Student: The target is the plasmid mobilization relaxosome protein MobC from Myroides, or possibly one domain of it: MKKNNQLLIRISDTQKEDWKQEADKNGMTLTEYITHKVEGNLGKSERRDILKFIEISTNTDSKVENNINQIAKWVNTHQQITVEKMDEYLLELEKYQRLIKERNTIFRKIILLLSEI

The starting design is a 68-residue minibinder: EDEDEEDEDEEEKEEIIELASESLSRAYEIASNSISVGEIVGNEKLLEVAQEFKEDVQEGMKQLAELM

The predicted pose of the binder on its target:
């Protein structure tokens, strides 16, 4: 995104620090934070984050979850695991972990954007 | 100050919270089962990954609890 213009405003030191802290808390630059407060609209990036959160939460989880559960059931029955099933289990679990980490990162942004901003 | 817009955002927020709660609940079961699997087969790498996964799930649960 190209930004070709500057806007200069005069605010108190306390306001600037408060706005910077809120922007940092929410993973935004100060410019993004101010823009969001003024416009109140979801940008293209924010909508992409929402769509990704929904995808991770509903569809992708089911496939990875099923793969993990099949192997876990086999292990509970046989009380052992083959090298092949262990490799598959670790791969799927690490994949699910990455999805959860991504979800946690996106979730706070989504809730902020949908709240009283 | 648009009440219709505010109502839609609040409804979407509640739907996202419910979706996150359901997803995190299933993830927590997976984390618990993975720790059990790691204990059954005695695999330290699996236990390490499963514990880290559980902590990530719990972080998401803490975020959700902050909204209640």
């Amino acid at each position: 995104m190209k930004k070709n213009n500057q806007l200069l405003i005069r605010i108190s030191d306390t306001q600037k620090e408060d706005w910077k802290q809120e922007a940092d808390k929410n993973g935004m630059t100060l410019t993004e934070y101010i823009t969001h407060k003024v416009e109140g609209n979801l940008g293209k990036s924010e909508r992409r984050d929402i769509l990704k959160f929904i995808e991770i939460s509903t569809n992708t989880d089911s496939k990875v979850e099923n793969n993990i559960n099949q192997i876990a059931k086999w292990v509970n029955t046989h009380q052992q695991i083959t090298v092949e099933k262990m490799d598959e289990y670790l791969l799927e679990l690490e994949k699910y972990q990455r999805l959860i980490k991504e979800r946690n990162t996106i979730f706070r942004k989504i809730i902020l954007l949908l709240s009283e901003i | 100050e648009d009440e219709d817009e505010e109502d839609e955002d609040e409804e979407e927020k509640e739907e996202i919270i419910e979706l996150a709660s359901e997803s995190l609940s299933r993830a927590y079961e997976i984390a618990s089962n993975s720790i059990s699997v790691g204990e059954i087969v005695g695999n330290e790498k699996l236990l390490e990954v499963a514990q880290e996964f559980k902590e990530d799930v719990q972080e998401g649960m803490k975020q959700l609890a902050e909204l209640m």

Where does it sit?

Tutor: Its two helices lie along a largely helical surface, from target Val75 and Ile81 past Tyr89, Tyr96 and Ile100 to Phe107 and Ile111. Structures and binding effects are all predictions and may be mistaken. Mutations are always in the binder, and the partners named are the target's.

Student: What about Asp9Ser, Leu19Lys, Ile40Leu and Leu64Met together?

Tutor: Ile40 rests on Val75 and Gln79; Asp9 grazes Leu114, Leu19 grazes Phe53 and Ile54, and Leu64 grazes Phe107. Predicted affinity is about unchanged. Ser9 hydrogen-bonds to Arg47 and Met64 meets Phe107, but Leu40 loses Val75, so the effects may cancel.

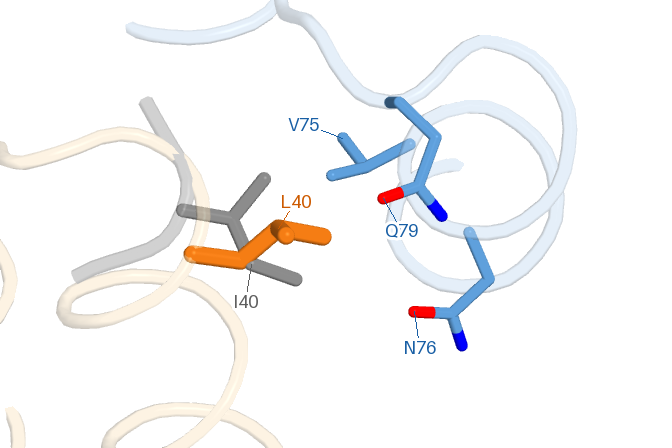
Ile40Leu near target Val75, Asn76 and Gln79, with the old side chain gray, the new one orange and target residues blue. In every panel, a dashed line is a polar contact in that particular model; the text follows the consensus of the predictions, so the two can differ.

Student: And Leu19Tyr alone, in the first helix?

Tutor: Leu19 only brushes Phe53 and Ile54. Predicted affinity holds steady, although tyrosine lies against Ile54 and Phe107 and hydrogen-bonds to Thr58. The position seems tolerant.

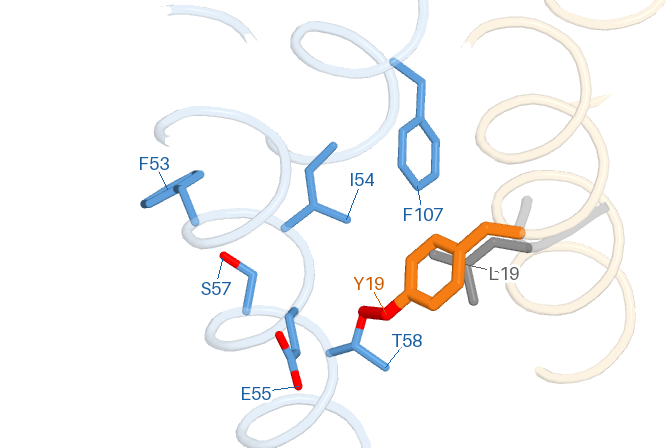
Leu19Tyr with target Ile54, Thr58 and Phe107.

Student: Ala50Leu, in the second helix?

Tutor: Ala50 lightly touches Leu93. Predicted affinity is far lower. Leucine reaches Leu93, but binder Lys45 loses Leu90, and binder Val49 loses both. This side chain may disturb its neighbors' packing.

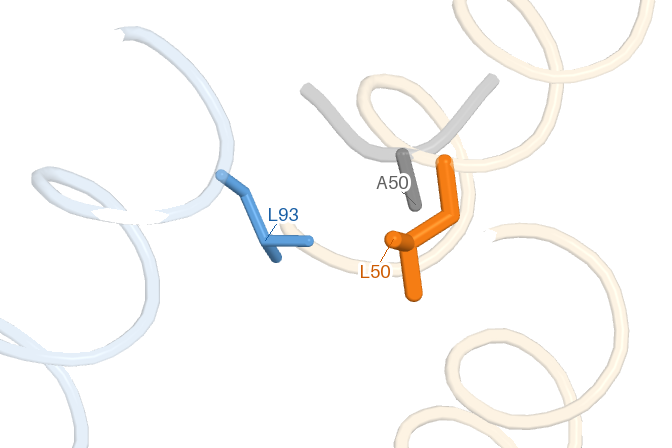
Ala50Leu beside target Leu93.

Student: What do Glu5Lys, Val41Lys, Phe53Leu and Asp56Glu do?

Tutor: Glu5 has no steady partner, and Val41 contacts Gln80 and Ile81. Phe53 covers Leu93, Tyr96, Gln97 and Ile100, while Asp56 meets Gln97, Lys101 and Asn104. Predicted affinity stays similar. Leu53 keeps all but Leu93, Glu56 trades Gln97 for Ile100, and Lys41 bonds to the Gln79 backbone, perhaps compensating.

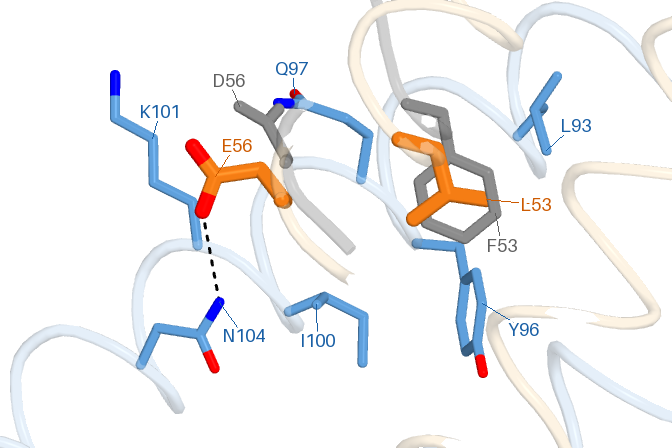
Phe53Leu and Asp56Glu among target Leu93, Tyr96, Gln97, Ile100 and Lys101.

Student: How about Val57Phe?

Tutor: Val57 skims Ile100. Predicted affinity is lower. The ring finds no steady partner, and the contacts do not explain the drop.

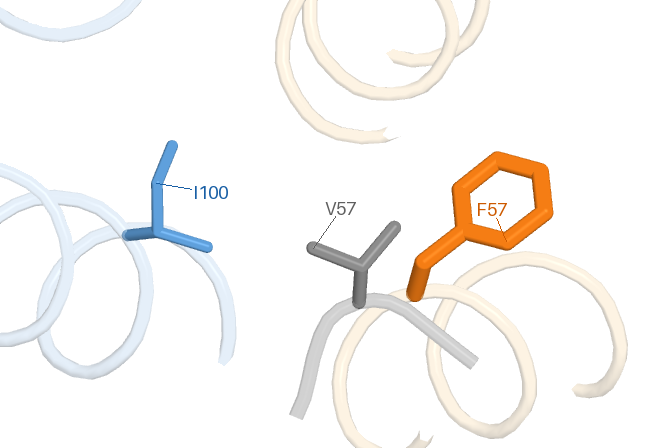
Val57Phe near target Ile100.

Student: Glu5Gln, Glu12Val, Asn33Arg and Leu46Arg?

Tutor: Leu46 nestles against Met86, Tyr89 and Leu90. Glu5 is free, Glu12 brushes Leu114, and Asn33 brushes Asn69 and Tyr89. This variant has much lower predicted affinity. Arg33 bonds to Asn69, and Arg46 forms a salt bridge with Asp87 but loses Tyr89. Charge in that hydrophobic patch is a plausible cause, though not isolated.

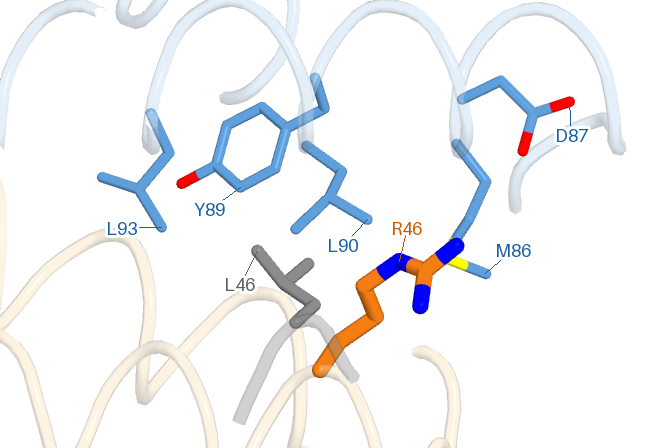
Leu46Arg with target Met86, Asp87, Tyr89 and Leu90.

Student: What about Asp9Ala, Ser23Tyr, Ala50Phe and Leu67Tyr?

Tutor: Ser23 touches Ser57 and bonds to Arg103, and Leu67 lies on Phe107 and Ile111. Asp9 and Ala50 graze Leu114 and Leu93, respectively. Predicted affinity hardly moves. Tyr23 bonds to Asn104, Tyr67 loses Phe107, and Phe50 spans Tyr89, Leu90 and Leu93. Size alone therefore seems not to explain the Ala50Leu result.

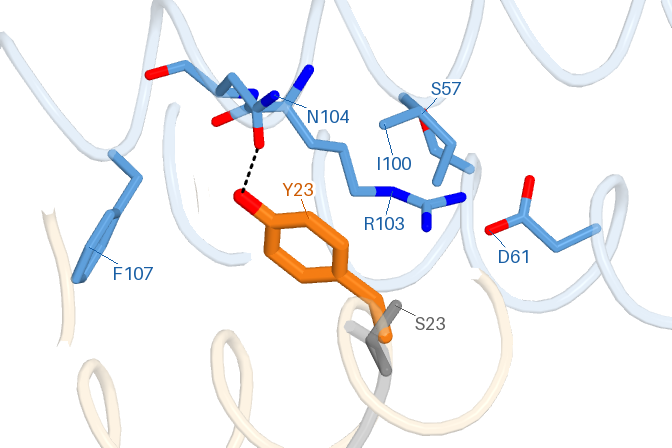
Ser23Tyr near target Ile100, Arg103 and Asn104.

Student: Ile30Gln?

Tutor: Ile30 sits against Glu65, Ile68 and Tyr96. Predicted affinity is comparable. Glutamine keeps Tyr96 and hydrogen-bonds to Asn69, suggesting that this partly polar spot accepts either chemistry.

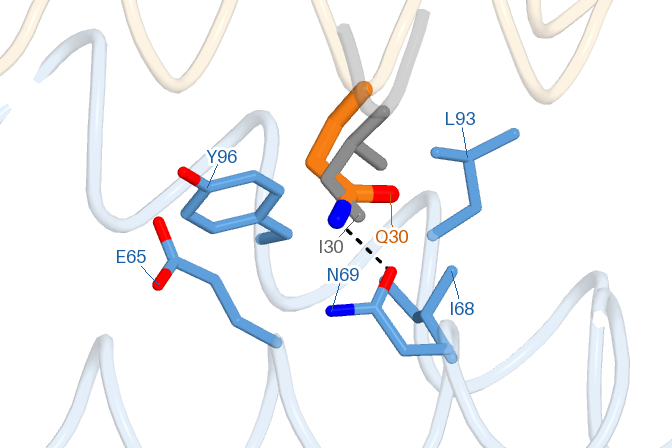
Ile30Gln among target Glu65, Ile68, Asn69 and Tyr96.

Student: How do Val37Leu, Val57Phe, Glu66Arg and Leu67Trp fare?

Tutor: Val37 contacts Ala72, Val75 and Tyr89, and Leu67 contacts Phe107 and Ile111. Val57 skims Ile100; Glu66 has no steady partner. Predicted affinity ends up far lower. Phe57 reaches Ile100, but Leu37 loses Ala72, Trp67 loses Phe107, and binder Ile40 loses Val75 and Gln79. Val57Phe, unfavorable alone, probably contributes.

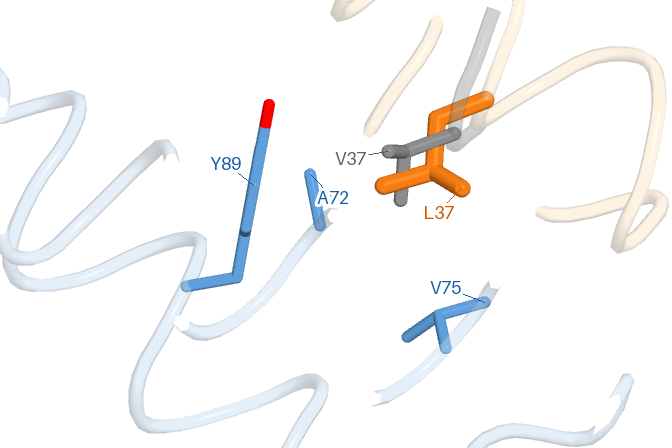
Val37Leu with target Ala72, Val75 and Tyr89.

Student: And Ile30Ala?

Tutor: This trims the side chain touching Glu65, Ile68 and Tyr96. Predicted affinity is essentially the same. Alanine retains only Tyr96, so the other contacts appear dispensable.

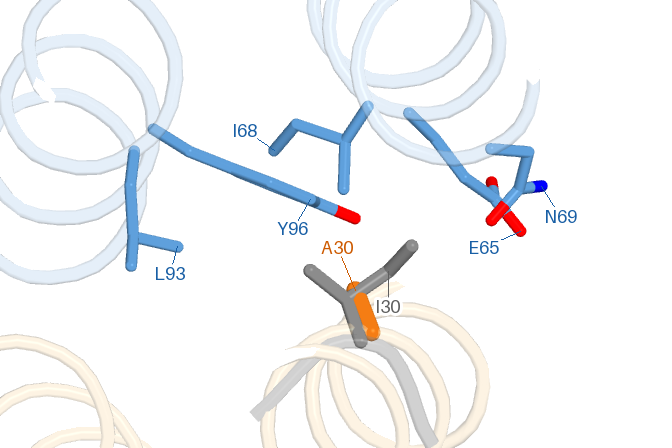
Ile30Ala near target Glu65, Ile68 and Tyr96.

Student: Ala20Asp, Ser23Asp, Ile30Arg and Leu46Arg?

Tutor: Ala20 rests on Phe107, and Ser23 meets Ser57 and Arg103. Ile30 touches Glu65, Ile68 and Tyr96; Leu46 touches Met86, Tyr89 and Leu90. Predicted affinity is far lower, and no reliable binding arrangement emerges. Charges facing hydrophobic surfaces may be responsible, but no single mutation can be blamed.

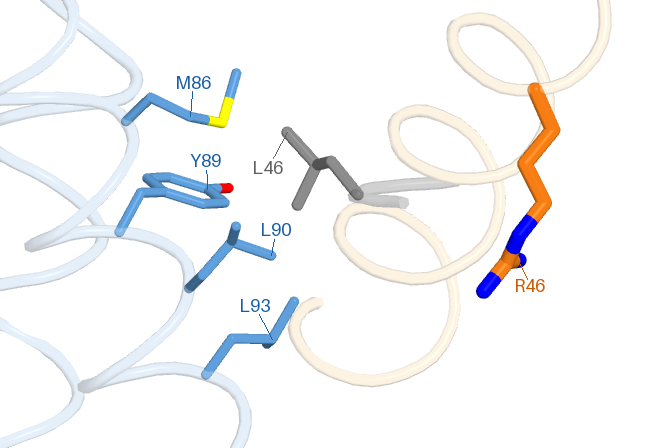
Leu46Arg, laid onto the earlier design's pose, near target Met86, Tyr89 and Leu90.

Student: What does Ala27Met do?

Tutor: Ala27 faces Tyr96 and Ile100. Much lower predicted affinity follows. Methionine keeps both and adds Arg103, yet binder Ile16 loses Phe107. The longer chain probably shifts a helix that needs to sit close.

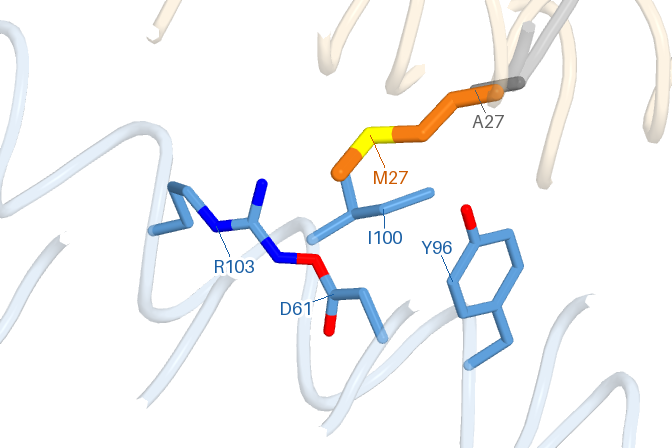
Ala27Met against target Tyr96, Ile100 and Arg103.

Student: And Gly60Tyr?

Tutor: Gly60, in the second helix, has only slight contact with Asn104. Predicted affinity is higher. Tyrosine lies across Ile100, Lys101 and Asn104, and binder Gln63 gains a hydrogen bond to Asn104. The ring likely fills vacant space, and replacing glycine may steady the helix. This variant replaces the starting design as the current lead.

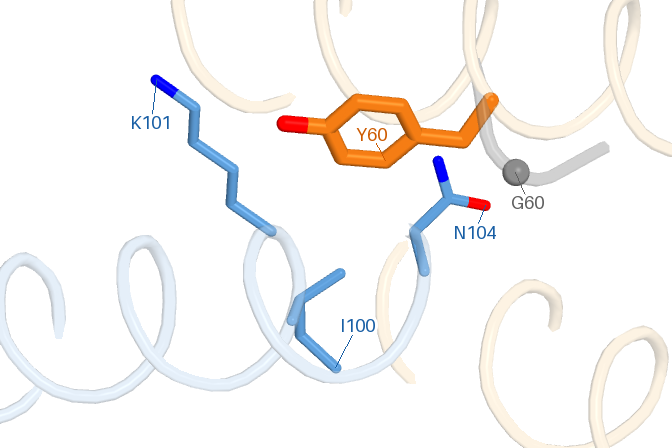
Gly60Tyr with target Ile100, Lys101 and Asn104.

Student: On that background, what about Glu12Phe, Ser23Asp, Arg26Lys and Val41Leu?

Tutor: Here Glu12 forms a salt bridge with Arg47, as Arg26 does with Glu65. Ser23 bonds to Arg103, and Val41 touches Gln80 and Ile81. Predicted affinity matches the current lead's. Both bridges go, perhaps offset as Phe12 finds hydrophobic partners, Leu41 adds Val75 and Asp23 pairs with Arg103, albeit near the like-charged Asp61.

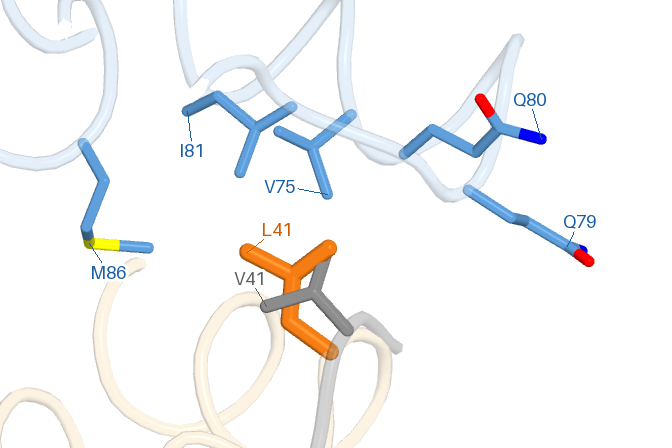
Val41Leu near target Val75, Gln80 and Ile81.

Student: Glu12Phe by itself?

Tutor: Again the glutamate paired with Arg47 is replaced. Predicted affinity stays level. The ring settles against Arg47, Ile50, Leu51 and Leu114, apparently an even trade for the salt bridge.

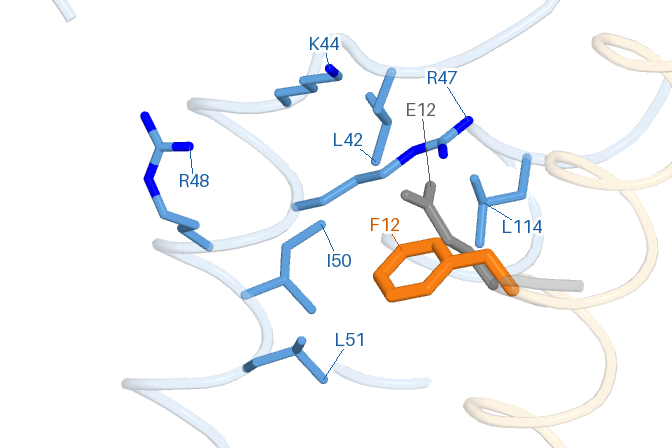
Glu12Phe among target Arg47, Ile50, Leu51 and Leu114.

Student: Glu3Asn, Leu19Val, Val37Asp and Ile40Leu?

Tutor: Glu3 is free, and Leu19 now lies on Phe107. Val37 contacts Ala72 and Val75; Ile40 contacts Val75 and Gln79. There is little change in predicted affinity. Val19 keeps Phe107, and Leu40 swaps Val75 for Asn76. Asp37 hydrogen-bonds to Asn76 and Tyr89, which may make its charge tolerable.

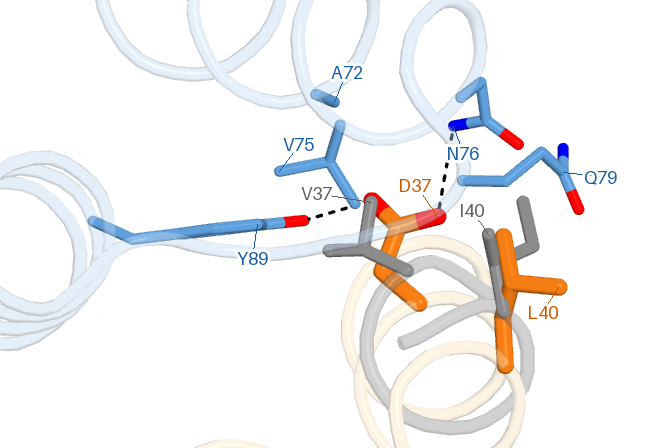
Val37Asp and Ile40Leu with target Val75, Asn76, Gln79 and Tyr89.

Student: What about Glu12Phe, Ile16Val, Leu19Ile and Val49Leu?

Tutor: Glu12 pairs with Arg47, and Ile16 touches Leu51, Phe107, Ile110 and Ile111. Leu19 rests on Phe107, Val49 on Leu93. Predicted affinity comes out higher, making this the current lead. Phe12 gains the partners seen before plus Leu42, Val16 contacts Phe107 and Leu114, Ile19 adds Ile54, and Leu49 adds Glu94. Since Glu12Phe alone is neutral, the gain presumably needs one or more of the others, perhaps through a better joint fit.

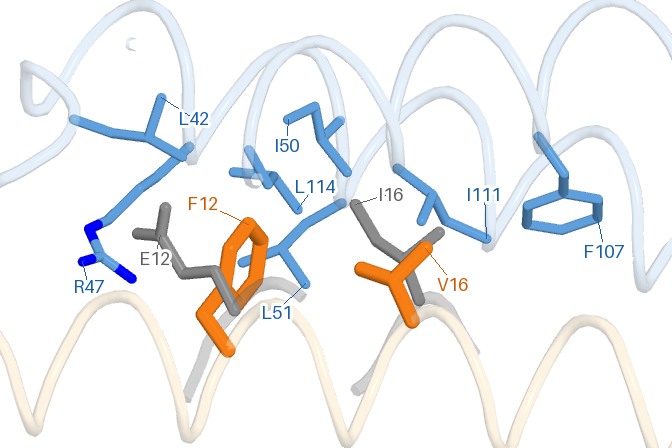
Ile16Val and Glu12Phe with target Leu42, Arg47, Leu51, Phe107 and Leu114.

Student: And Asn43Lys?

Tutor: Asn43, in the loop between the helices, touches Met86. Predicted affinity is much the same, so the current lead stands. Lysine keeps that contact, suggesting a permissive position.

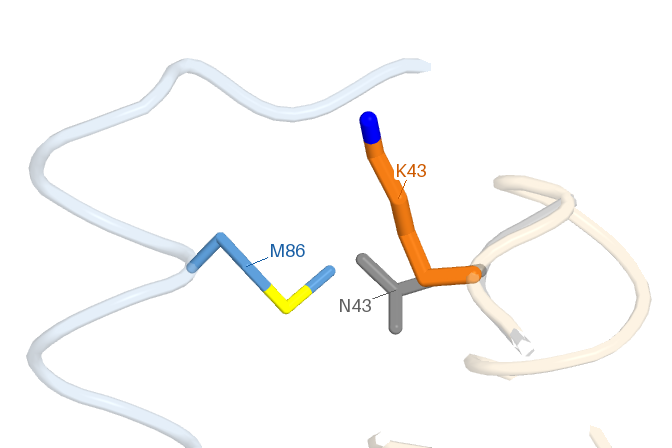
Asn43Lys beside target Met86.

Student: Which design is best overall?

Tutor: The one carrying Gly60Tyr, Glu12Phe, Ile16Val, Leu19Ile and Val49Leu, with a confidently modelled interface and far higher predicted affinity than the start: EDEDEEDEDEEFKEEVIEIASESLSRAYEIASNSISVGEIVGNEKLLELAQEFKEDVQEYMKQLAELM

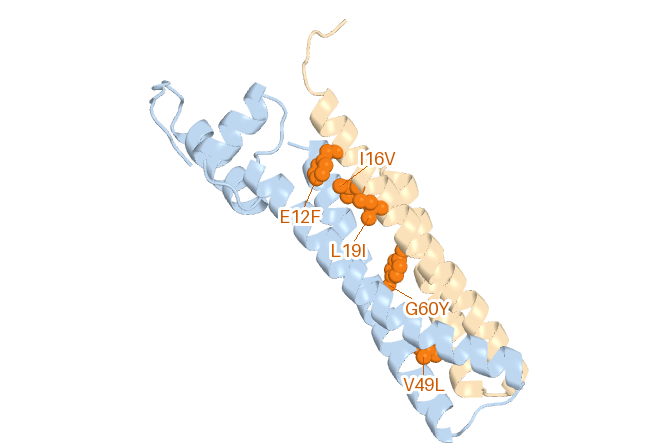
The final complex, with the target pale blue, the binder pale orange and side chains that differ from the start as orange spheres.

Student: So what does this target want?

Tutor: The predictions favor a long, mostly hydrophobic face. On the binder, that means small Ala27 against target Tyr96 and Ile100, and Tyr60 across target Ile100, Lys101 and Asn104. Binder Phe12, Val16 and Ile19 cover the region around target Leu51, Phe107 and Leu114, and are favored as a set with binder Leu49. Binder Ala20, Leu46, Phe53 and Leu67 supply further nonpolar packing, while positions 30 and 43 accept varied side chains.

The predictions disfavor methionine at binder position 27, leucine at 50 and phenylalanine at 57. Less certainly, they argue against arginine at 46 and against loading the hydrophobic face with charges.